# Fitting a helical minibinder to a nucleotidyltransferase domain

How does a small helical protein cover a nonpolar patch that has charged groups around its edge? Burying aromatic and aliphatic side chains is favorable, but taking water away from nearby aspartates has a cost. A 94-residue minibinder faces this problem on its target, a polymerase beta nucleotidyltransferase domain-containing protein from Pseudomonadota. All structures and outcomes here are computed predictions rather than measurements.

Target sequence: MNKEIIMKRVQNRLPDLLALYAFGSRIQGHASAESDLDLAILVPGYADPLLMFDLTGELADDAGCAVDLLDLRAASTVMQYQIITTGERWWQKDGQAALYEVAILSEKTALDEARNALIDDIQHRGSVYGR

Starting binder, the first baseline: SEYRRAFKEFVRELIKGSVEYLVEEEGFSEDEARRRLSYLSSSDNFKEILEIIRKFFEEGISKEAIVKALVAILKIEEPSEREMFRLLRSAINQ

In silico complex, binder last:
């Protein structure tokens, strides 16, 4: 896998790129030659879906394997959290990615707190009904 | 390879048609249409959605029918898996 070729391709197609992440099995050390390459990008706003589709195909040719290319800003909070905590930041332009990561971590914490409170409420309601 | 190129172009046309339909017919801004489509493509279910689209392509289901099904999904902020697949199946009846 040639990281530099991939980086150059992404930067050429996304000149306003703020960050590039790699995640999934290839970063976790469980990959085979046939494993997907899981990538996420961060840009101002949302990336053009047609450009992302074309870029995915170009990256697959560069990498010699299937590529999953995600727009980090568009992904679910759980997926965003997984990418920034278990993945690797292959490139960043400046401090904007770090600020966005802080926002993701804050949102994930709030989501977890709300889920735990709901679970507790269900358990208490189940106890009331079971009287 | 010829099949692969044709399917790639089919998917490109579906993406383009869906964005155009959302903007022109449903009143979405281009930025919001991009967000909706990017959310769908980032979902855990996207590989299954592409496999269904591949079967539609092989069976000759019209692009127009598939675009309408995709737009119905994209109009939902965070569609459930059940809703996504139910709406995709509607393309068969078009």

## The nonpolar patch and its border

What does Ser38His do in the binder's second helix? It underperforms in silico. Serine only grazes target Ala47, Pro49, Asp71 and Ala74, and with histidine the binder cannot be placed reliably. A rigid, polar ring may fit this spot poorly.

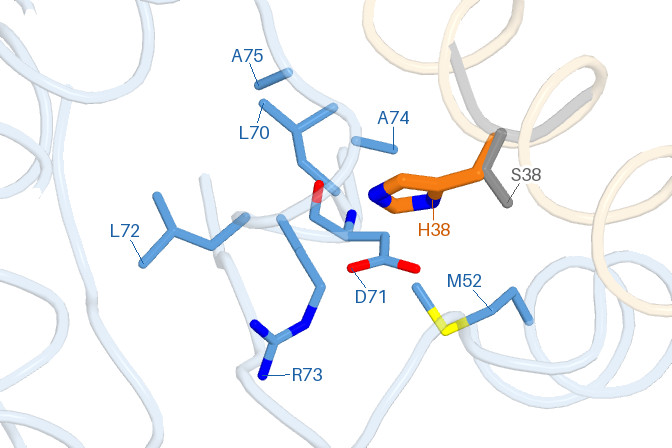
Ser38His is overlaid on the earlier pose near target Met52, Asp71 and Ala74, with the old side chain gray, the new one orange and target residues blue. These views use one predicted model apiece and draw its polar contacts as dashes; some don't hold up in repeat predictions, and the text doesn't count them.

How does Lys8His fare in the first helix? Predicted binding is improved, and His8 joins the baseline. Lysine rests against target Phe53; histidine keeps that contact and adds packing and a hydrogen bond with target Asp54. Its ring plausibly suits a place where aromatic and acidic surfaces meet.

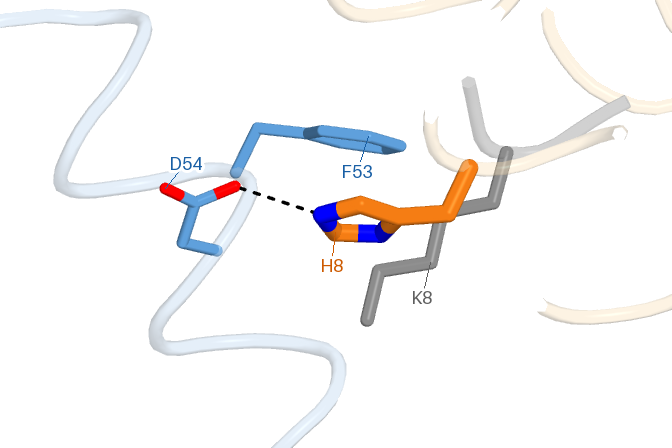
Lys8His is shown beside target Phe53 and Asp54.

What about Leu37Lys, in the second helix? It is predicted to be severely damaging. Leucine lies against target Pro49, while the lysine variant has no dependable binding arrangement. The likely cost is bringing a charge to a nonpolar ring that cannot compensate for it.

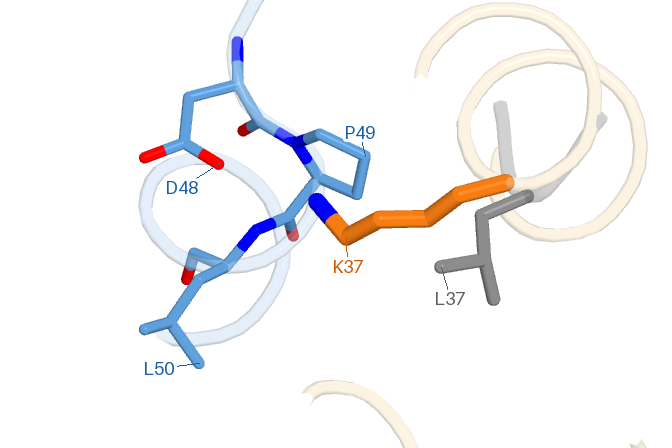
Leu37Lys is overlaid on the earlier pose beside target Asp48, Pro49 and Leu50.

And Arg35Pro, on the same helix? Predicted binding is greatly reduced. Arginine leans on target Tyr46, and no convincing complex emerges with proline. Since proline lacks the backbone NH that helices use for hydrogen bonding, the damage may involve the helix as well as the contact.

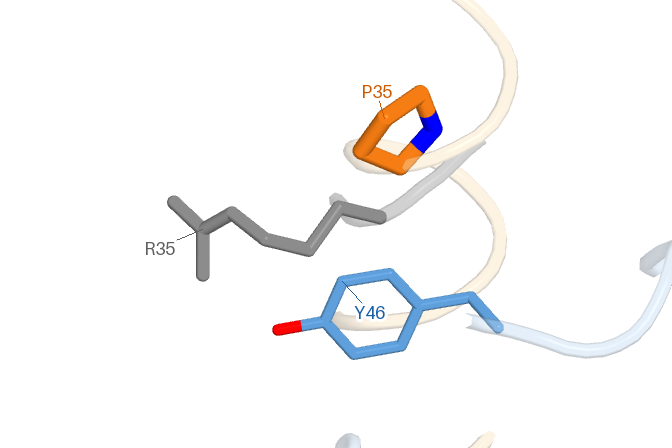
Arg35Pro appears with target Tyr46.

## The first and third helices

What happens with Val11Ala + Ile15Val + Lys47Met? The combination underperforms badly in silico, leaving the binder's placement uncertain. In the baseline's first helix, Val11 touches target Phe53 and Ile15 touches Leu50 and Phe53. From the third helix, Lys47 forms salt bridges with target Asp36 and Asp68. Two nonpolar side chains shrink as a charge disappears, so the blame cannot be apportioned.

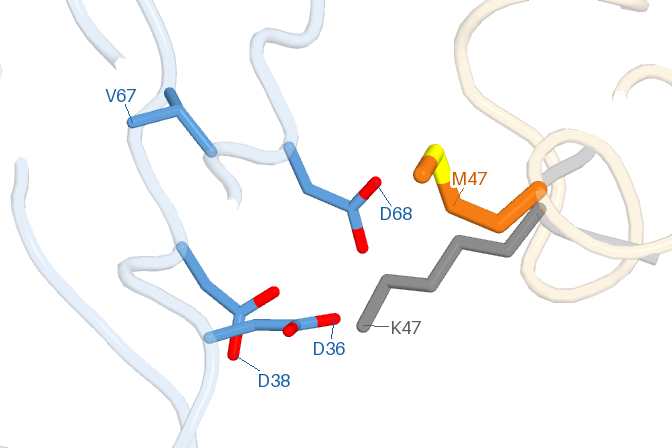
Lys47Met is overlaid on the earlier pose near target Asp36, Asp38 and Asp68.

What does Lys47Val do by itself? Predicted binding is again sharply reduced, with no reliable pose. Short, neutral valine cannot pair with target Asp36 or Asp68, which suggests that this acidic cluster favors a positive charge on a long side chain.

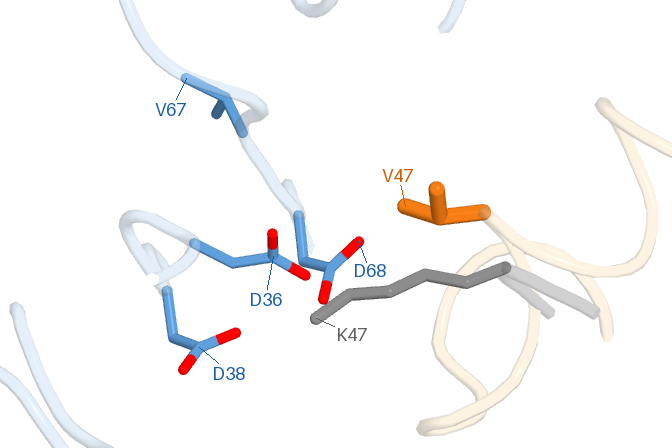
Lys47Val is drawn with target Asp36, Asp38, Val67 and Asp68.

How does the first helix respond to Ile15Asn? The substitution is predicted to be highly damaging. Isoleucine covers target Leu50 and Phe53, whereas the variant finds no settled position. Those hydrocarbon side chains probably offer an amide little in exchange for its hydrogen bonds to water.

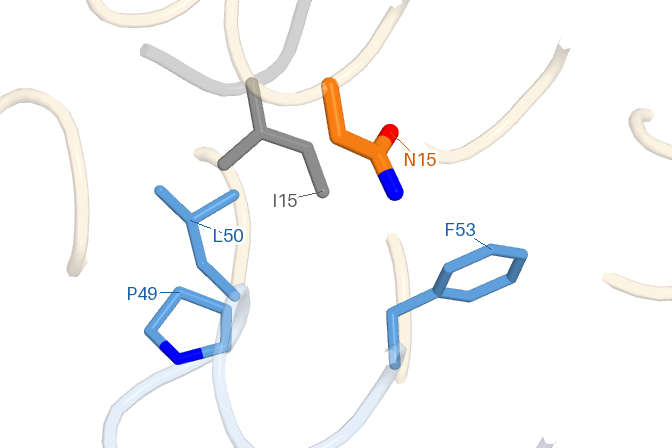
Ile15Asn is shown with target Pro49, Leu50 and Phe53.

What of Val11Phe, one turn away? It underperforms in silico by a wide margin. Valine already meets target Phe53, and adding a ring gives no trustworthy complex. Crowding is a reasonable inference, because a nonpolar side chain must also fit the space available.

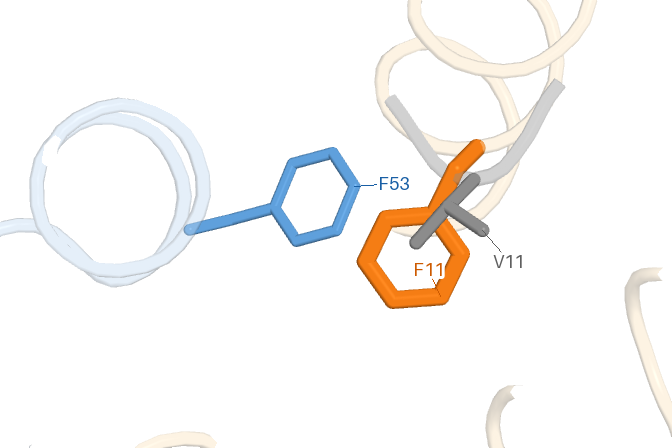
Val11Phe appears beside target Phe53.

## Along the second helix

What does Ser38Leu do? It strongly outperforms the baseline in silico and is carried forward with His8. Where serine made only glancing contact, leucine nestles among target Tyr46, Ala47, Pro49, Met52, Asp71 and Ala74. Binder Arg34 also gains a hydrogen bond to the target's Tyr46 backbone, while binder Ser42 loses one to the Asp71 backbone. Given the result with histidine, shape and nonpolar character seem to matter more than bulk alone.

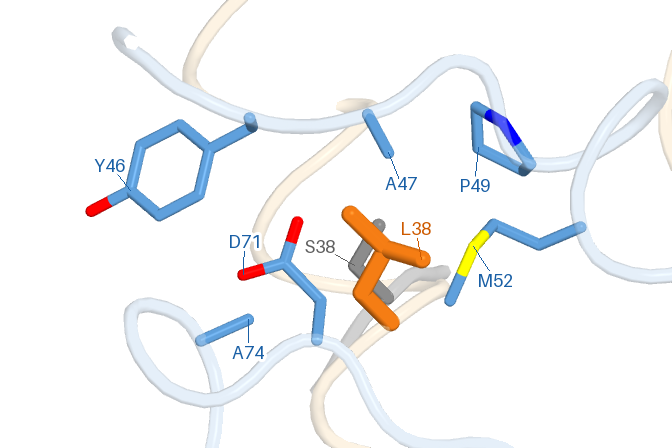
Ser38Leu is drawn among target Tyr46, Ala47, Pro49, Met52, Asp71 and Ala74.

Where does Ser41Gln + Ser42Gln + Lys55Glu lead? The set is predicted to be advantageous, and all three enter the baseline. Ser41 has no consistent partner, but Gln41 touches target Pro49 and hydrogen-bonds to its backbone. Gln42 keeps serine's contact with target Leu70 and bonds to the Asp71 backbone. Position 55, in the binder's third helix, makes no lasting contact either way, and binder Lys47 loses its bridge to target Asp68. Glutamine's longer reach may explain the gain, although no substitution is isolated.

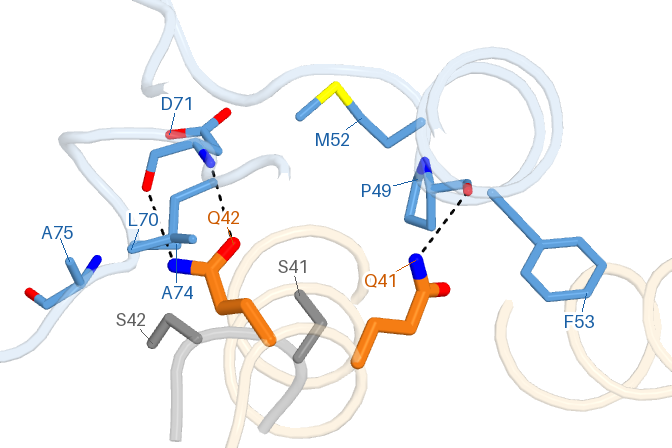
Ser41Gln and Ser42Gln are shown near target Pro49, Leu70 and Asp71.

What follows from Leu38Gly + Gln41Ser + Gln42Ser? Predicted binding is essentially unchanged, and the baseline stays. Leucine's packing and both glutamine hydrogen bonds disappear, though Ser42 touches target Leu70 and Ala75. Meanwhile, binder Arg4 and Lys47 gain salt bridges to target Asp61 and Asp68, respectively, and binder Tyr39 meets target Ser76. These may compensate, but the contacts do not fully explain why losing Leu38 costs so little here.

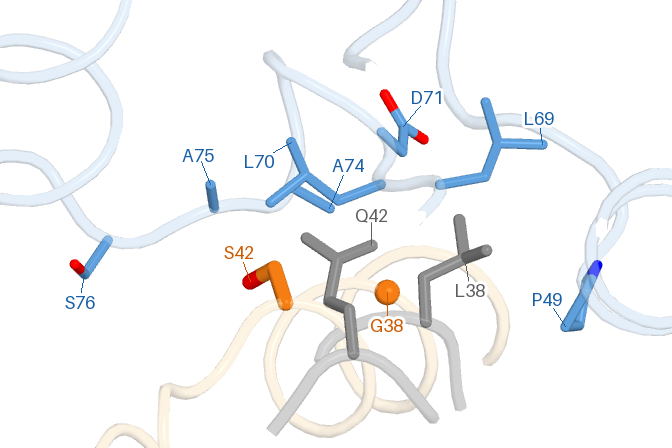
Leu38Gly and Gln42Ser appear with target Pro49, Leu70, Ala74 and Ala75.

How does Gln41Asp compare with the baseline? Predicted binding is reduced. Aspartate gives up the packing and hydrogen bond at target Pro49 and merely brushes Leu69, while binder Gln42 shifts its hydrogen bond from the backbone of target Asp71 to that of Ser76. Aspartate cannot donate as glutamine does, but serine also lacks that bond in the previous trial, so the added charge may contribute.

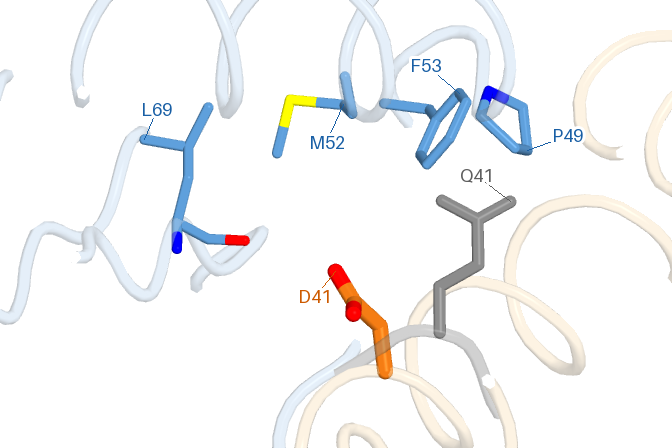
Gln41Asp is drawn with target Pro49, Met52, Phe53 and Leu69.

## Around the target's Asp54 and Tyr46 loop

What is the effect of His8Tyr + Arg12Leu + Arg34Gly? Together they are predicted to be very damaging. In the first helix, Tyr8 loses histidine's hydrogen bond to target Asp54 and scarcely reaches Phe53. Leu12 keeps Phe53 but loses arginine's Leu50 contact and Asp54 salt bridge. In the second helix, Gly34 gives up nearly all contact with the target from Tyr46 to Pro49. Any of these losses could contribute.

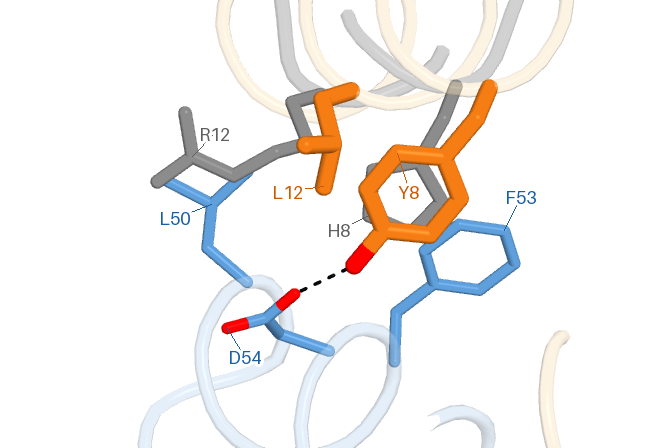
His8Tyr and Arg12Leu are shown with target Leu50, Phe53 and Asp54.

What about Arg12Tyr alone? It is predicted to be tolerated, and the baseline keeps arginine. Tyrosine forfeits the salt bridge but lies against target Leu50, Phe53 and Asp54. Among other shifts, binder Arg34 trades its contacts with target Tyr46 for a bridge to Asp48. The charge at position 12 thus seems dispensable when broad packing remains.

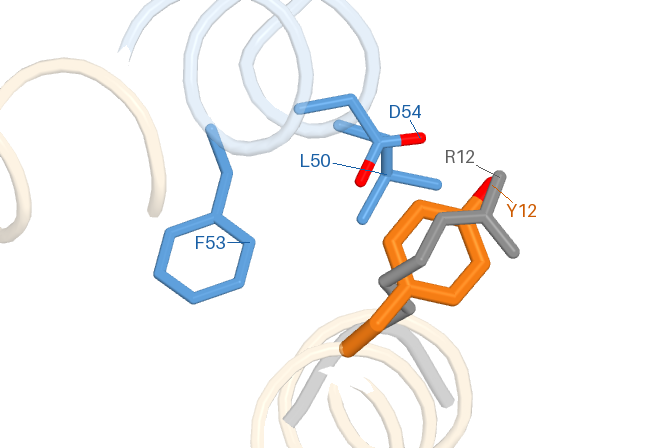
Arg12Tyr appears beside target Leu50, Phe53 and Asp54.

How does Asp31Glu + Arg34Glu + Gln41Ser fare in the second helix? It underperforms heavily in silico. Glu31 makes firmer contact with target Tyr46, but Glu34 loses arginine's hydrogen bond to that residue's backbone and puts a negative charge near target Asp48. Ser41 lets go of target Pro49. Repulsion is a plausible cause, though this trial does not isolate it.

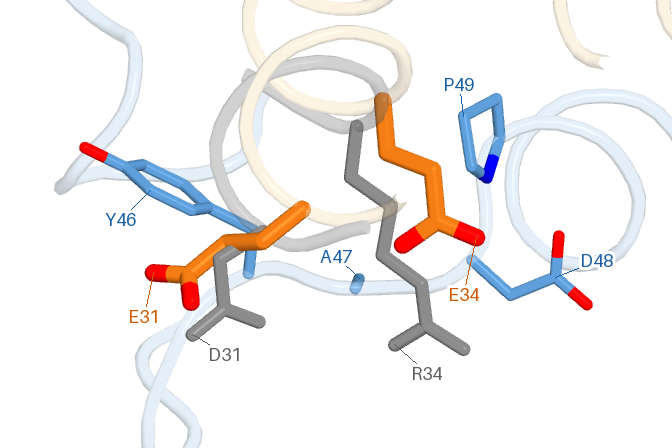
Asp31Glu and Arg34Glu are drawn with target Tyr46, Ala47, Asp48 and Pro49.

And Arg34Lys? Predicted binding is about unchanged, so arginine stays. Lysine still touches target Tyr46 and Pro49 without the backbone hydrogen bond, and binder Asp31 now rests on Tyr46 too. A long, positive side chain appears sufficient here.

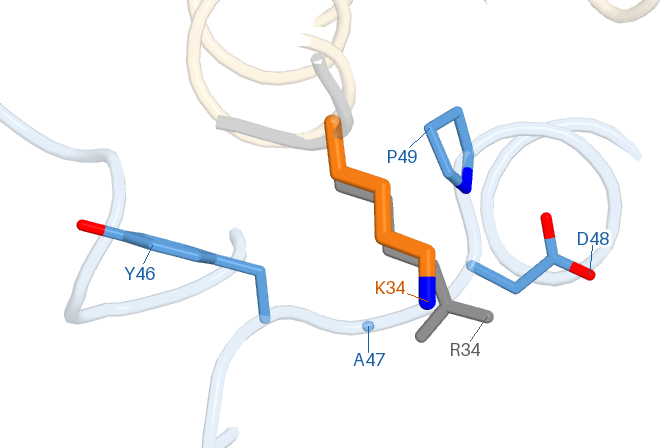
Arg34Lys is shown beside target Tyr46, Ala47, Asp48 and Pro49.

What does Lys16Tyr + Arg34Trp + Tyr39Val do across the first two helices? Predicted binding is steeply reduced, and the complex has no well-defined arrangement. In the baseline, Lys16 contacts target Leu50, Arg34 runs along the Tyr46 loop and Tyr39 skims target Ala74. Bulky, neutral tryptophan may suit that loop poorly, but either accompanying substitution could also be responsible.

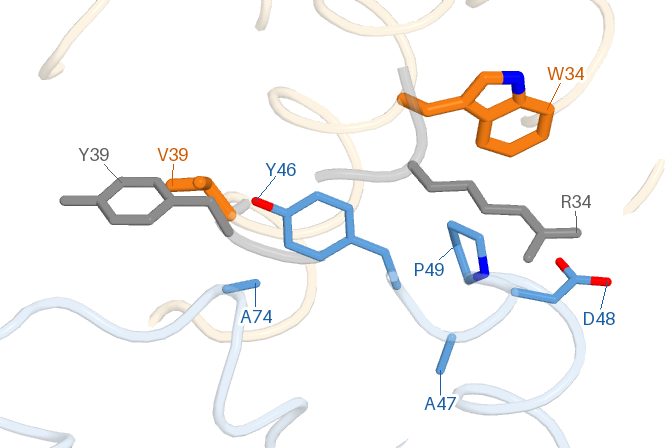
Arg34Trp and Tyr39Val appear with target Tyr46, Asp48, Pro49 and Ala74.

## The whole interface

The best design carries Lys8His + Ser38Leu + Ser41Gln + Ser42Gln + Lys55Glu. It far outperforms the start in silico, and its interface is predicted with confidence.

Final sequence: SEYRRAFHEFVRELIKGSVEYLVEEEGFSEDEARRRLLYLQQSDNFKEILEIIREFFEEGISKEAIVKALVAILKIEEPSEREMFRLLRSAINQ

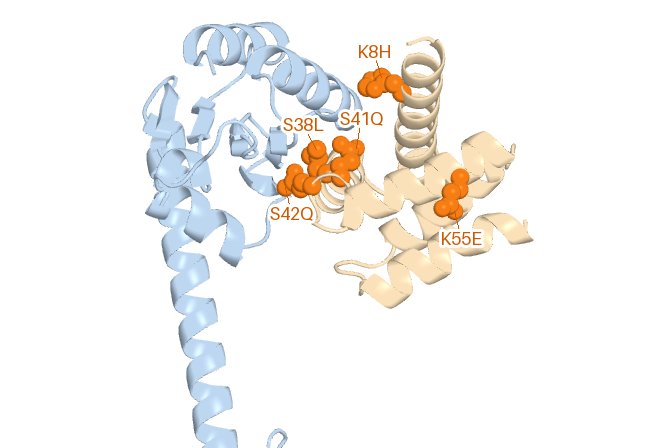
The final complex shows the target in pale blue and the binder in pale orange, with side chains that differ from the start as orange spheres.

So what does this target want from a binder? Over its Pro49, Leu50 and Phe53, the predictions favor fitted aliphatic side chains: a compact Val11, with Ile15 and Leu37. Binder Leu38 extends that cover toward target Met52 and Ala74 and brings a large predicted gain, although one combination does as well without it.

Around the edge, they favor binder His8 at target Asp54, a long or broad side chain such as arginine or tyrosine at position 12, and Arg35 against target Tyr46. Positive residues suit the other aspartates, with arginine or lysine at binder position 34 near target Asp48, and binder Lys47 facing the Asp36 region. Glutamines at binder positions 41 and 42 reach the target's backbone, though their predicted benefit appears only as part of a set.

The predictions argue against a charge at binder position 37, a polar amide at 15, a large ring at 11, histidine at 38, proline at 35 and loss of the lysine at 47. They also disfavor an acidic side chain at 41, and probably at 34.